# Changes to a nanobody designed against a bacterial mRNA interferase

The target was a bacterial mRNA interferase, a type of enzyme that cleaves messenger RNA. Its site lay mostly on strands, with some loop residues, and mixed nonpolar side chains with polar and positively charged ones.

Target sequence: MKRGEVWWVNFDPSIGGEIQKQRPAIIVSNDASNQYLNRLQVIPLTSRVDRVYPSEAVIRINRRQSKAMADQLTTVSKKRLVNRMGKLSGSDLAKVEHAIMIQLGLMEIPQ

Starting nanobody: EVQLVESGGGLVQAGGSLRLSCVASGISLEDGGTAWYRQPPGNERDWVATIWEDLIFDADSVKGRFTVSRDNAKNTLYLQMNSLEPEDTATYYCWDGDHQIWGQGTLVTVSS

Modelled complex:
């Protein structure tokens, strides 16, 4: 389980506006943390790209677009990770990193 | 009963093509992510390609050579494998994410 890997993740049960269901998610926590802790941070994907907020990153997979939702950045138990589905390119991971910085207030939102 | 059944494996020469099928029973493939994995002899199971909603994810090692598709009317996942190489030799498994179930696998052997 390494940074930039895409995994099938079970987010249920969840409450309120938390992400739900099982879906692809990107591991974004650092690899030292990923190795030693029983938990890690992920960002879920969605196929809906009709509206993209500054804290969201559009990534491209086989000429199709997906959206990484940094506003759904969450800590999950490693037990929620079901199967590895691949790894983002360095350029797509950089787009996700940018969206994380915006969501966490570490970078100004473009106006 | 819920099950996934792969078929279409076999012996093929390098440079050849095969089309794998995975028929689902008791579940619909349309609503979730479905994927192909492969396990080369003596190695761990490796991800090949996923279709989730209308998105396709594929491993770099098969990009441009393998195409995953889904026929919702037949409740069937496909893997079209072209330009096969001996390194593609493996047991190929179908997987459904929503139900977290595996098929039994179909063996693909690529001879040089």
């Amino acid at each position: 389980m390494k940074r930039g890997e895409v995994w099938w993740v079970n987010f249920d049960p969840s409450i309120g506006g938390e992400i739900q269901k099982q879906r692809p998610a990107i591991i974004v926590s650092n690899d030292a943390s990923n190795q030693y802790l029983n938990r890690l941070q992920v960002i879920p994907l969605t196929s809906r790209v009709d509206r993209v907020y500054p804290s969201e990153a559009v990534i491209r997979i086989n000429r199709r677009q997906s959206k990484a939702m940094a506003d759904q950045l969450t800590t999950v138990s490693k037990k929620r990770l079901v199967n590895r589905m691949g790894k983002l390119s360095g350029s797509d991971l950089a787009k996700v990193e940018h969206a994380i910085m915006i969501q966490l207030g570490l970078m100004e939102i473009p106006q | 009963e819920v099950q996934l059944v792969e078929s279409g494996g076999g012996l093929v020469q390098a440079g050849g093509s095969l089309r794998l099928s995975c028929v689902a029973s008791g579940i619909s493939l349309e609503d979730g992510g479905t994927a192909w994995y492969r396990q080369p002899p003596g190695n761990e199971r490796d991800w090949v390609a996923t279709i989730w909603e209308d998105l396709i994810f594929d491993a770099d090692s098969v990009k441009g050579r393998f195409t995953v598709s889904r026929d919702n009317a037949k409740n069937t996942l496909y893997l079209q494998m072209n330009s096969l190489e001996p390194e593609d030799t493996a047991t190929y498994y179908c997987w459904d994410g929503d139900h977290q179930i595996w098929g039994q696998g179909t063996l693909v052997t690529v001879s040089s």

Both the structures and the verdicts on binding came from computation, with no measurement behind them. Numbering runs sequentially along each chain and follows no antibody scheme.

At the start, the nanobody's CDR2 lay across target Trp8, Pro24, Leu45, Ile61 and their neighbours. CDR3 reached Trp8, Gln22, Val82 and Asn83, and the framework met the stretch around Met85. Each mutant was compared with the reference, the best design up to that point.

## Tryptophan 52 to aspartate

Changing tryptophan 52 to aspartate in CDR2 was predicted to diminish binding greatly. The indole had rested against target Trp8, Pro24, Leu45 and Thr46, and the mutant could not be placed reliably. A small, charged side chain was probably a poor cover for this largely nonpolar patch.

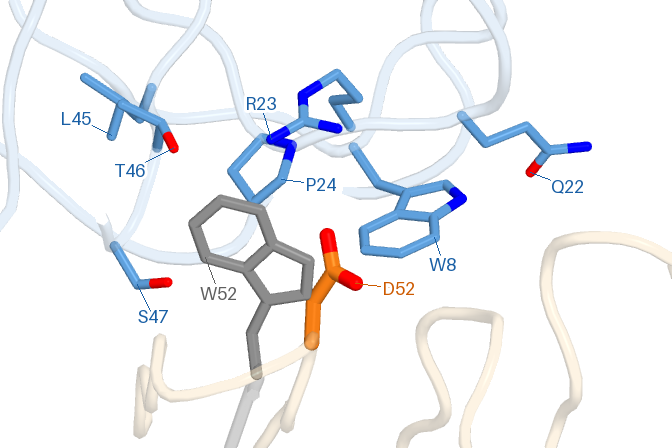
Tryptophan 52 to aspartate near Trp8, Pro24 and Leu45, with the old side chain gray, the new one orange and target residues blue. Each close-up shows one of several predicted models, with close polar atoms joined by dashes; only those that persist from model to model count as bonds in the text.

## Glycine 33 to arginine, leucine 55 to phenylalanine

With glycine 33 changed to arginine and leucine 55 to phenylalanine, predicted affinity fell steeply. Gly33 in CDR1 had only grazed target Trp8, while Leu55 in CDR2 had leaned on Ser47 and Arg64. No dependable pose emerged, and either larger residue might have crowded the interface.

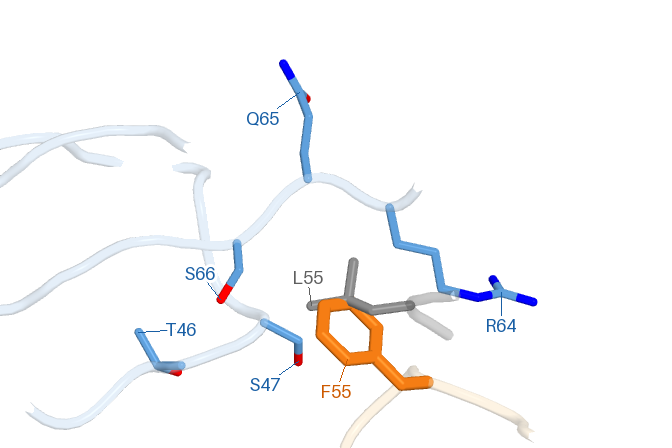
Leucine 55 to phenylalanine beside target Ser47 and Arg64.

## Threonine 50 to glutamate

The mutant changing threonine 50 to glutamate was predicted to bind far worse. This CDR2 threonine had sat against target Met85, which offered a carboxylate no charged partner. That mismatch may explain why the pose became uncertain.

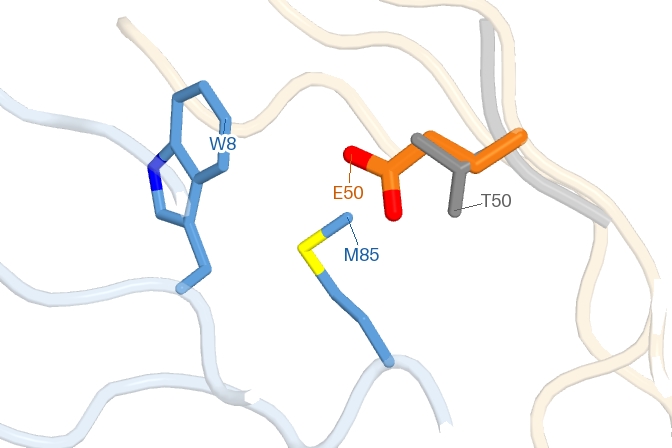
Threonine 50 to glutamate near target Trp8 and Met85, with the mutant laid onto the earlier pose.

## Glycine 97 to serine, glutamine 100 to proline

Changing glycine 97 to serine and glutamine 100 to proline in CDR3 weakened the modelled interaction. Gly97 had made a backbone hydrogen bond to target Trp8, and Gln100 had bonded to Gln22 and touched Val82. Proline could not supply glutamine's side-chain bond, but with no reliable pose, neither change could be singled out.

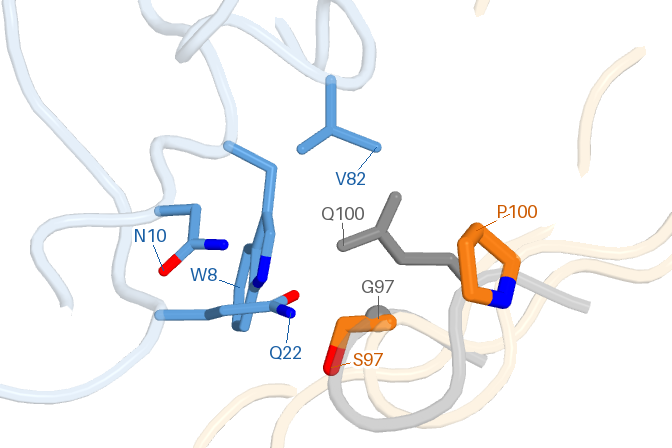
Glycine 97 to serine and glutamine 100 to proline near target Trp8, Gln22 and Val82.

## Aspartate 54 to leucine, glycine 97 to leucine

Aspartate 54 to leucine, together with glycine 97 to leucine, was predicted to diminish binding sharply. The first change removed a CDR2 salt bridge to target Arg64, and the second added bulk where the backbone had bonded to Trp8. The lost charge pair was a plausible cause, though the complex was too uncertain to tell.

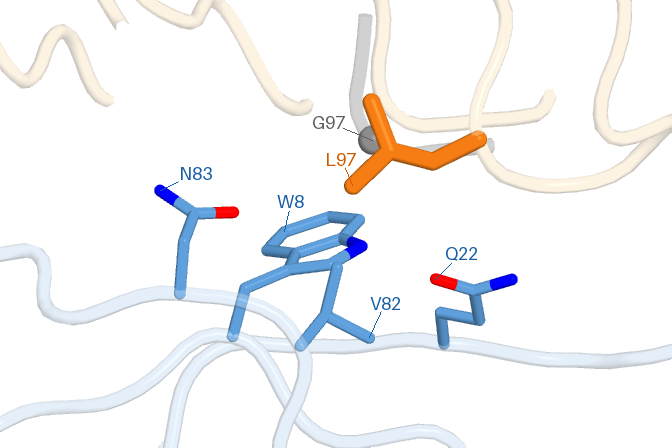
Glycine 97 to leucine among target Trp8, Gln22, Val82 and Asn83.

## Glycine 33 to valine, phenylalanine 57 to isoleucine

The modelled interaction became much weaker with glycine 33 to valine and phenylalanine 57 to isoleucine, and no trustworthy pose remained. Valine might have been cramped near target Trp8, or isoleucine might have failed to match the CDR2 ring's fit against Ile61.

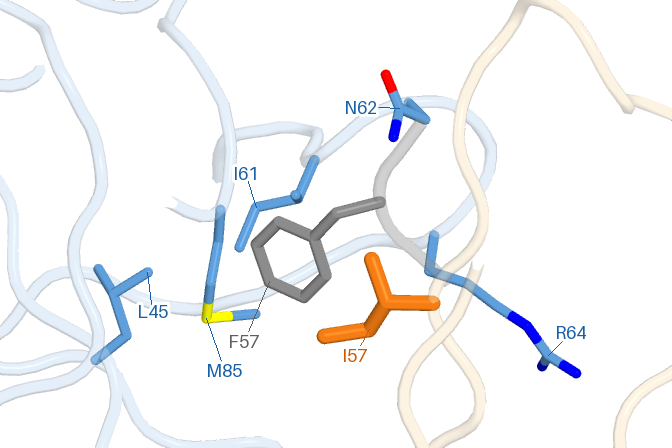
Phenylalanine 57 to isoleucine near target Leu45, Ile61 and Met85.

## Leucine 55 to lysine, isoleucine 56 to leucine

A mutant combining leucine 55 to lysine with isoleucine 56 to leucine was predicted to bind much worse. The original pair had touched target Ser47, Arg64 and Asn62. Lysine could have been repelled by Arg64, although the unresolved pose and the second change left this open.

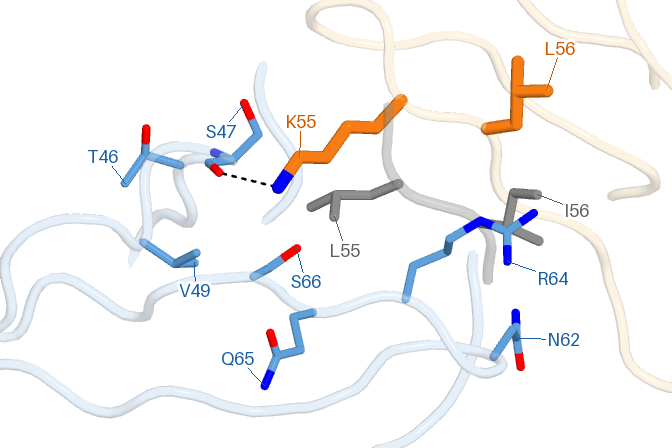
Leucine 55 to lysine and isoleucine 56 to leucine near target Ser47, Asn62 and Arg64.

## Leucine 55 to glutamate

Predicted affinity fell when the only change was leucine 55 to glutamate. Despite the nearby positive charge of target Arg64, the mutant found no convincing pose. Leucine's nonpolar fit against Ser47 and Arg64 seemed to matter more than a possible charge pair.

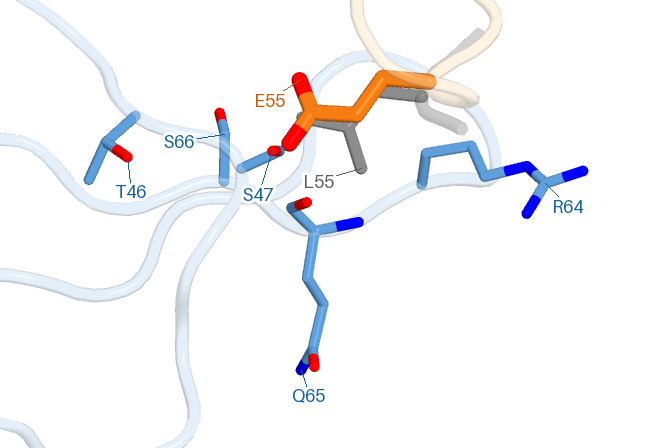
Leucine 55 to glutamate beside target Ser47 and Arg64.

## Leucine 55 to tryptophan, isoleucine 56 to leucine

Pairing leucine 55 to tryptophan with isoleucine 56 to leucine gave a far weaker modelled interaction, without a reliable placement. The indole may have been too large for the space by target Ser47 and Arg64, but the altered branching next to Asn62 could also have contributed.

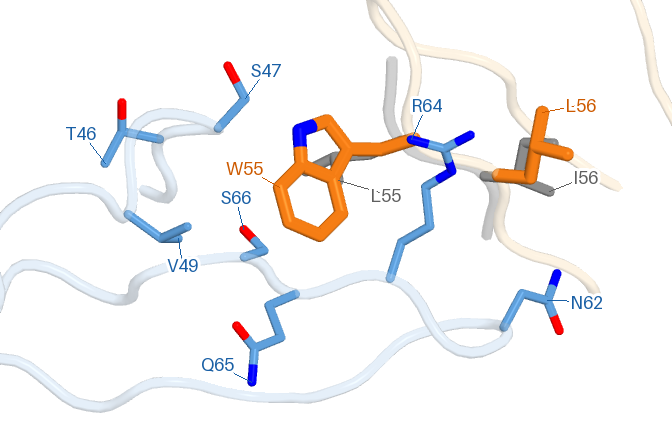
Leucine 55 to tryptophan and isoleucine 56 to leucine near target Ser47, Asn62 and Arg64, with the mutant laid onto the earlier pose.

## Aspartate 98 to asparagine

Changing aspartate 98 to asparagine in CDR3 was predicted to boost binding, and this mutant became the reference. Asp98 had made a backbone hydrogen bond to target Gln22, whereas asparagine only brushed Trp8 and Gln22. The contacts did not explain the gain.

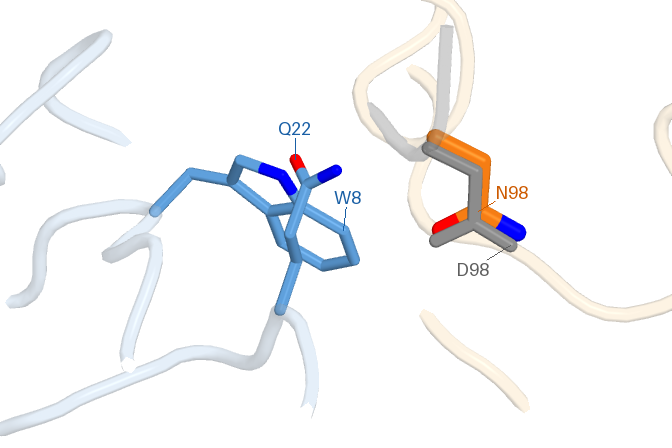
Aspartate 98 to asparagine near target Trp8 and Gln22.

## Glycine 97 to tyrosine, asparagine 98 to arginine

With glycine 97 to tyrosine and asparagine 98 to arginine, the modelled interaction got stronger, and both changes were carried forward. Where glycine had bonded to target Trp8, tyrosine lay against Trp8, Val82 and Asn83, hydrogen-bonded to Asn83 and made a backbone bond to Gln22. Arg98 came close to the like-charged target Lys21, so tyrosine seemed the likelier source of the gain, though it was not tested alone.

The framework also adjusted. Nanobody Trp47 moved its contact from target Arg84 to Asn83, and Tyr37 lost its packing against Asn83 and its bond to the Arg84 backbone.

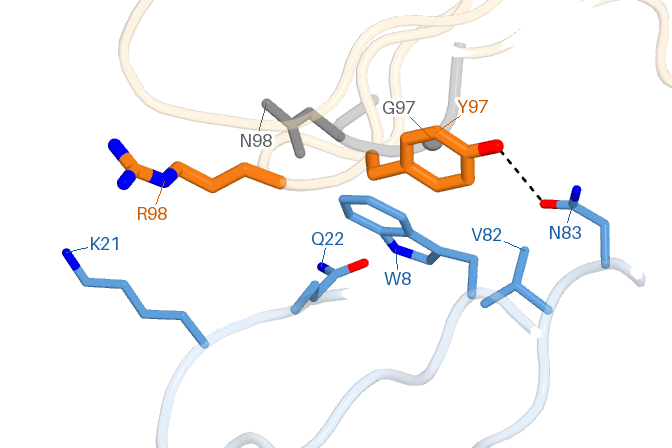
Glycine 97 to tyrosine and asparagine 98 to arginine near target Trp8, Lys21, Gln22 and Asn83.

## Tryptophan 52 to phenylalanine, leucine 55 to tyrosine

Tryptophan 52 to phenylalanine, made with leucine 55 to tyrosine, sent predicted affinity far down. In the reference, Trp52 spanned target Trp8, Arg23, Pro24, Leu45 and Thr46, while Leu55 now sat against Ser47 and Ser66. The mutant had no credible pose, perhaps from too little bulk at 52, too much at 55, or both.

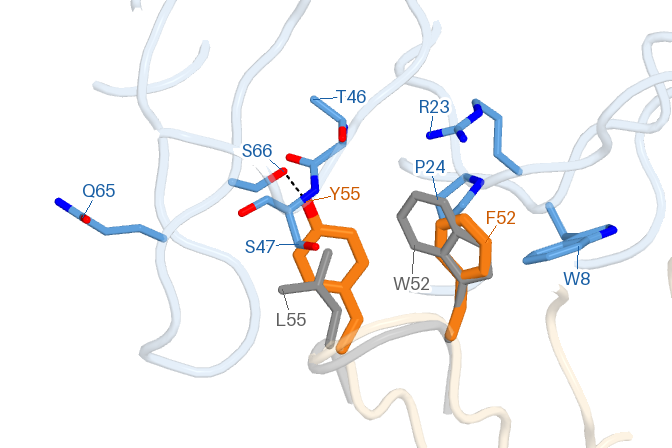
Tryptophan 52 to phenylalanine and leucine 55 to tyrosine near target Trp8, Pro24, Ser47 and Ser66.

## Glutamate 53 to aspartate

Changing glutamate 53 to aspartate in CDR2 left predicted binding about the same, and the reference kept glutamate. Both acids touched target Ser47 and hydrogen-bonded to it, so the shorter side chain apparently reached well enough.

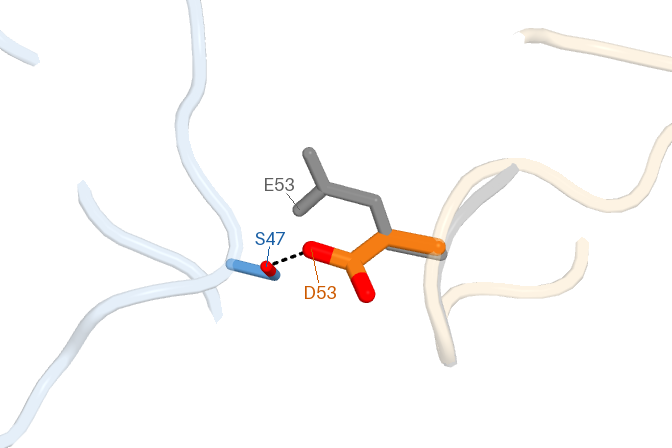
Glutamate 53 to aspartate beside target Ser47.

## Leucine 55 to isoleucine

The mutant carrying leucine 55 to isoleucine was predicted to bind worse. Isoleucine kept the contact with target Ser66 but traded Ser47 for Ile61. Nanobody Phe57 gained target Val6, while Trp47 lost Asn83 and Tyr97 lost its backbone bond to Gln22. Since size and polarity were preserved, this position seemed sensitive to shape.

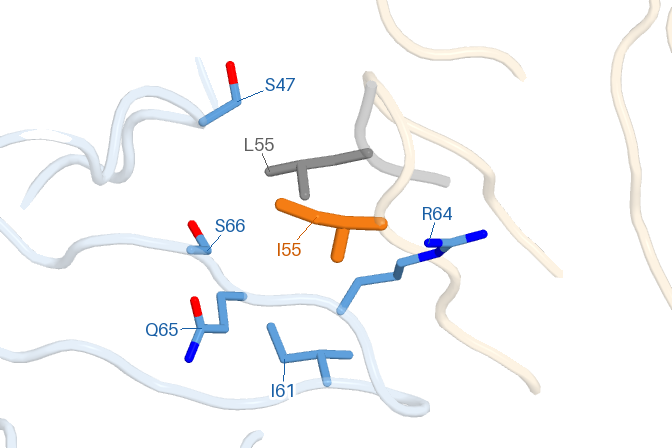
Leucine 55 to isoleucine among target Ser47, Ile61 and Ser66.

## Tyrosine 97 to histidine

Changing tyrosine 97 to histidine made the modelled interaction much weaker and left the pose in doubt. The smaller, more polar ring probably could not both cover target Trp8 and Val82 and reach Asn83 for a hydrogen bond.

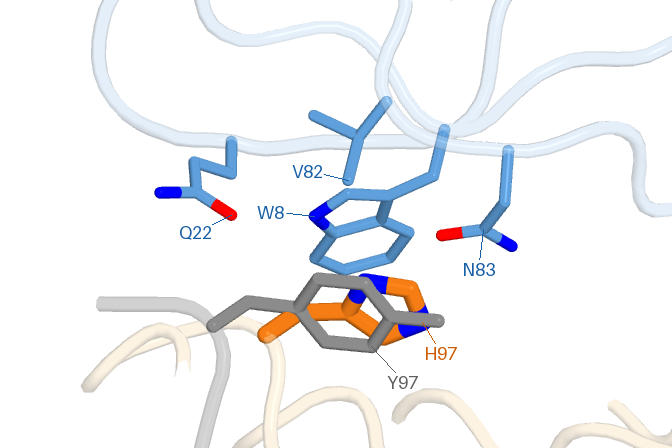
Tyrosine 97 to histidine among target Trp8, Gln22, Val82 and Asn83.

## Tyrosine 97 to methionine, arginine 98 to leucine

Predicted affinity dropped heavily with tyrosine 97 to methionine and arginine 98 to leucine. Methionine touched target Trp8 and Gln22 but lost tyrosine's hydrogen bonds and its contacts with Val82 and Asn83. Leucine removed the charge near Lys21 and merely skimmed Gln22.

The pose shifted, weakening the packing at target Ser47 and rearranging the framework contacts around Asn83. Nanobody Asp46 gained a salt bridge to target Arg84, but this evidently did not compensate. As with histidine, losing tyrosine was the likelier cause.

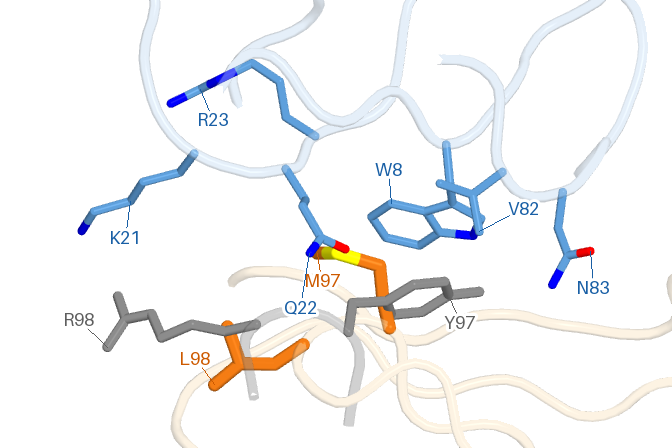
Tyrosine 97 to methionine and arginine 98 to leucine near target Trp8, Lys21, Gln22 and Asn83.

## Aspartate 58 to threonine

Aspartate 58 to threonine in CDR2 was predicted to diminish binding greatly. Aspartate had hydrogen-bonded to target Asn62, which threonine hardly reached, and nanobody Tyr97 also lost its bond to Asn83. The aspartate may have helped to hold the wider interface in position.

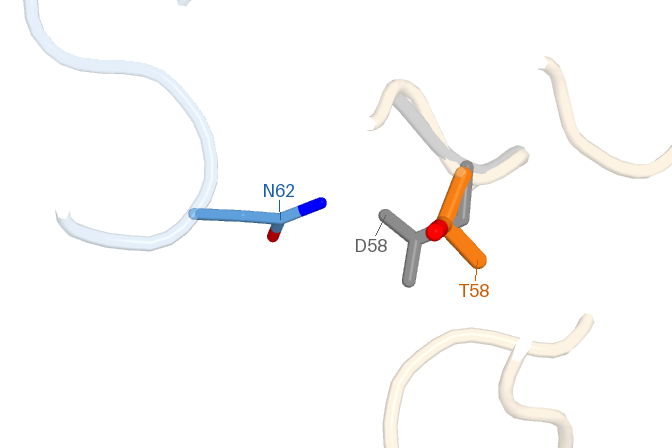
Aspartate 58 to threonine near target Asn62, with the old binder laid onto the new pose.

## Phenylalanine 57 to tryptophan

After changing phenylalanine 57 to tryptophan, the nanobody was predicted to bind far worse. The larger ring kept target Ile61 and Met85, lost Pro24, and added Val6, Leu45 and Gly86. Nanobody Trp47, Trp52 and Leu55 each exchanged a partner, losing target Asn83, Arg23 and Ser47 respectively. The extra bulk probably displaced its neighbours at a cost greater than the added contact repaid.

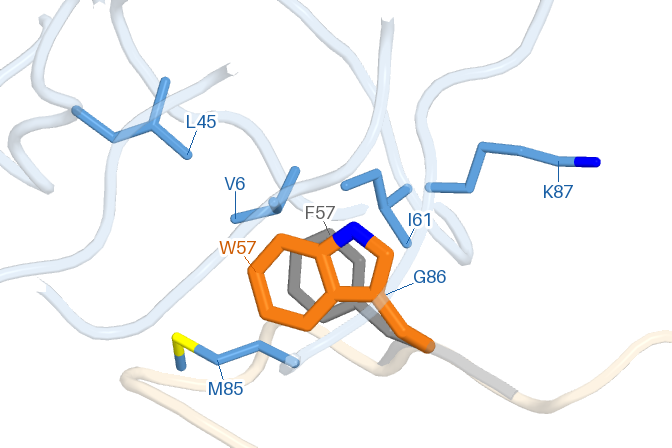
Phenylalanine 57 to tryptophan near target Val6, Leu45, Ile61 and Met85, with the old binder laid onto the new pose.

## Arginine 98 to serine

Changing arginine 98 to serine raised predicted affinity, and the mutant became the reference. Serine only lightly touched target Gln20 and Gln22, so the benefit probably came from removing a positive charge beside Lys21. Nanobody Asp54 also gained a backbone hydrogen bond to target Arg64.

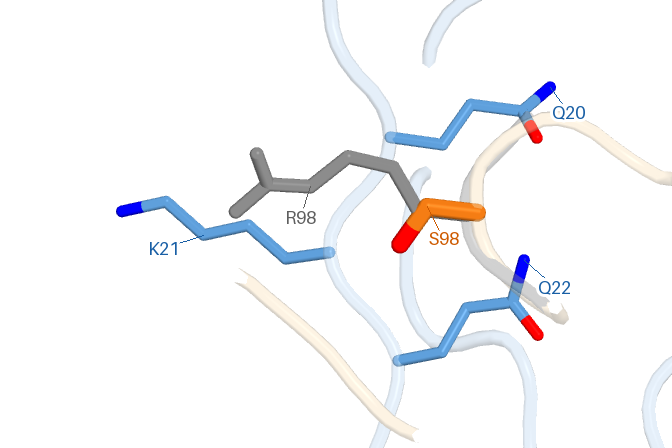
Arginine 98 to serine near target Gln20, Lys21 and Gln22.

## The resulting design

This last mutant was the best overall. It differed from the start only by glycine 97 to tyrosine and aspartate 98 to serine, yet it was predicted to bind far better, with a confidently modelled interface.

Final nanobody: EVQLVESGGGLVQAGGSLRLSCVASGISLEDGGTAWYRQPPGNERDWVATIWEDLIFDADSVKGRFTVSRDNAKNTLYLQMNSLEPEDTATYYCWDYSHQIWGQGTLVTVSS

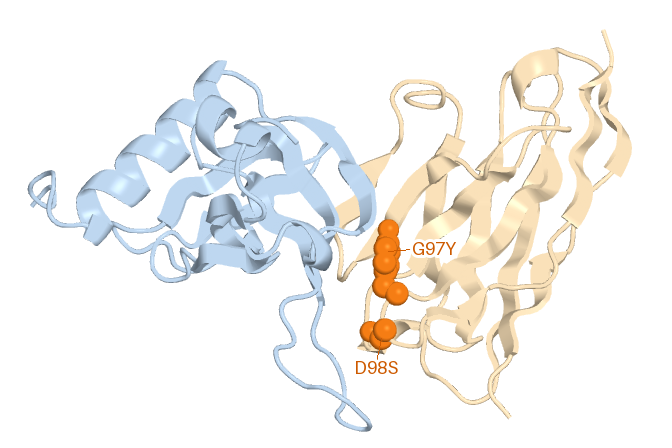
The final complex, with the target pale blue, the nanobody pale orange and the side chains that differ from the start as orange spheres.

## What the predictions favored

The predictions favored aromatic side chains of particular sizes on the nanobody: tryptophan at 52 over target Trp8, Pro24 and Leu45, phenylalanine at 57 against Ile61 and Met85, and tyrosine at 97 across Trp8, Val82 and Asn83. Leucine was preferred at 55, and uncharged threonine over glutamate at 50. Framework Tyr37 and Trp47 met target Asn83 but were never varied.

The favored polar contacts were either acid at nanobody 53 for target Ser47, aspartate at 58 for Asn62 and, less certainly, aspartate at 54 for Arg64. A small, neutral, polar residue suited 98. The predictions argued against charge at 52 or 55, a larger ring at 57, histidine in place of Tyr97, and a positive side chain beside target Lys21.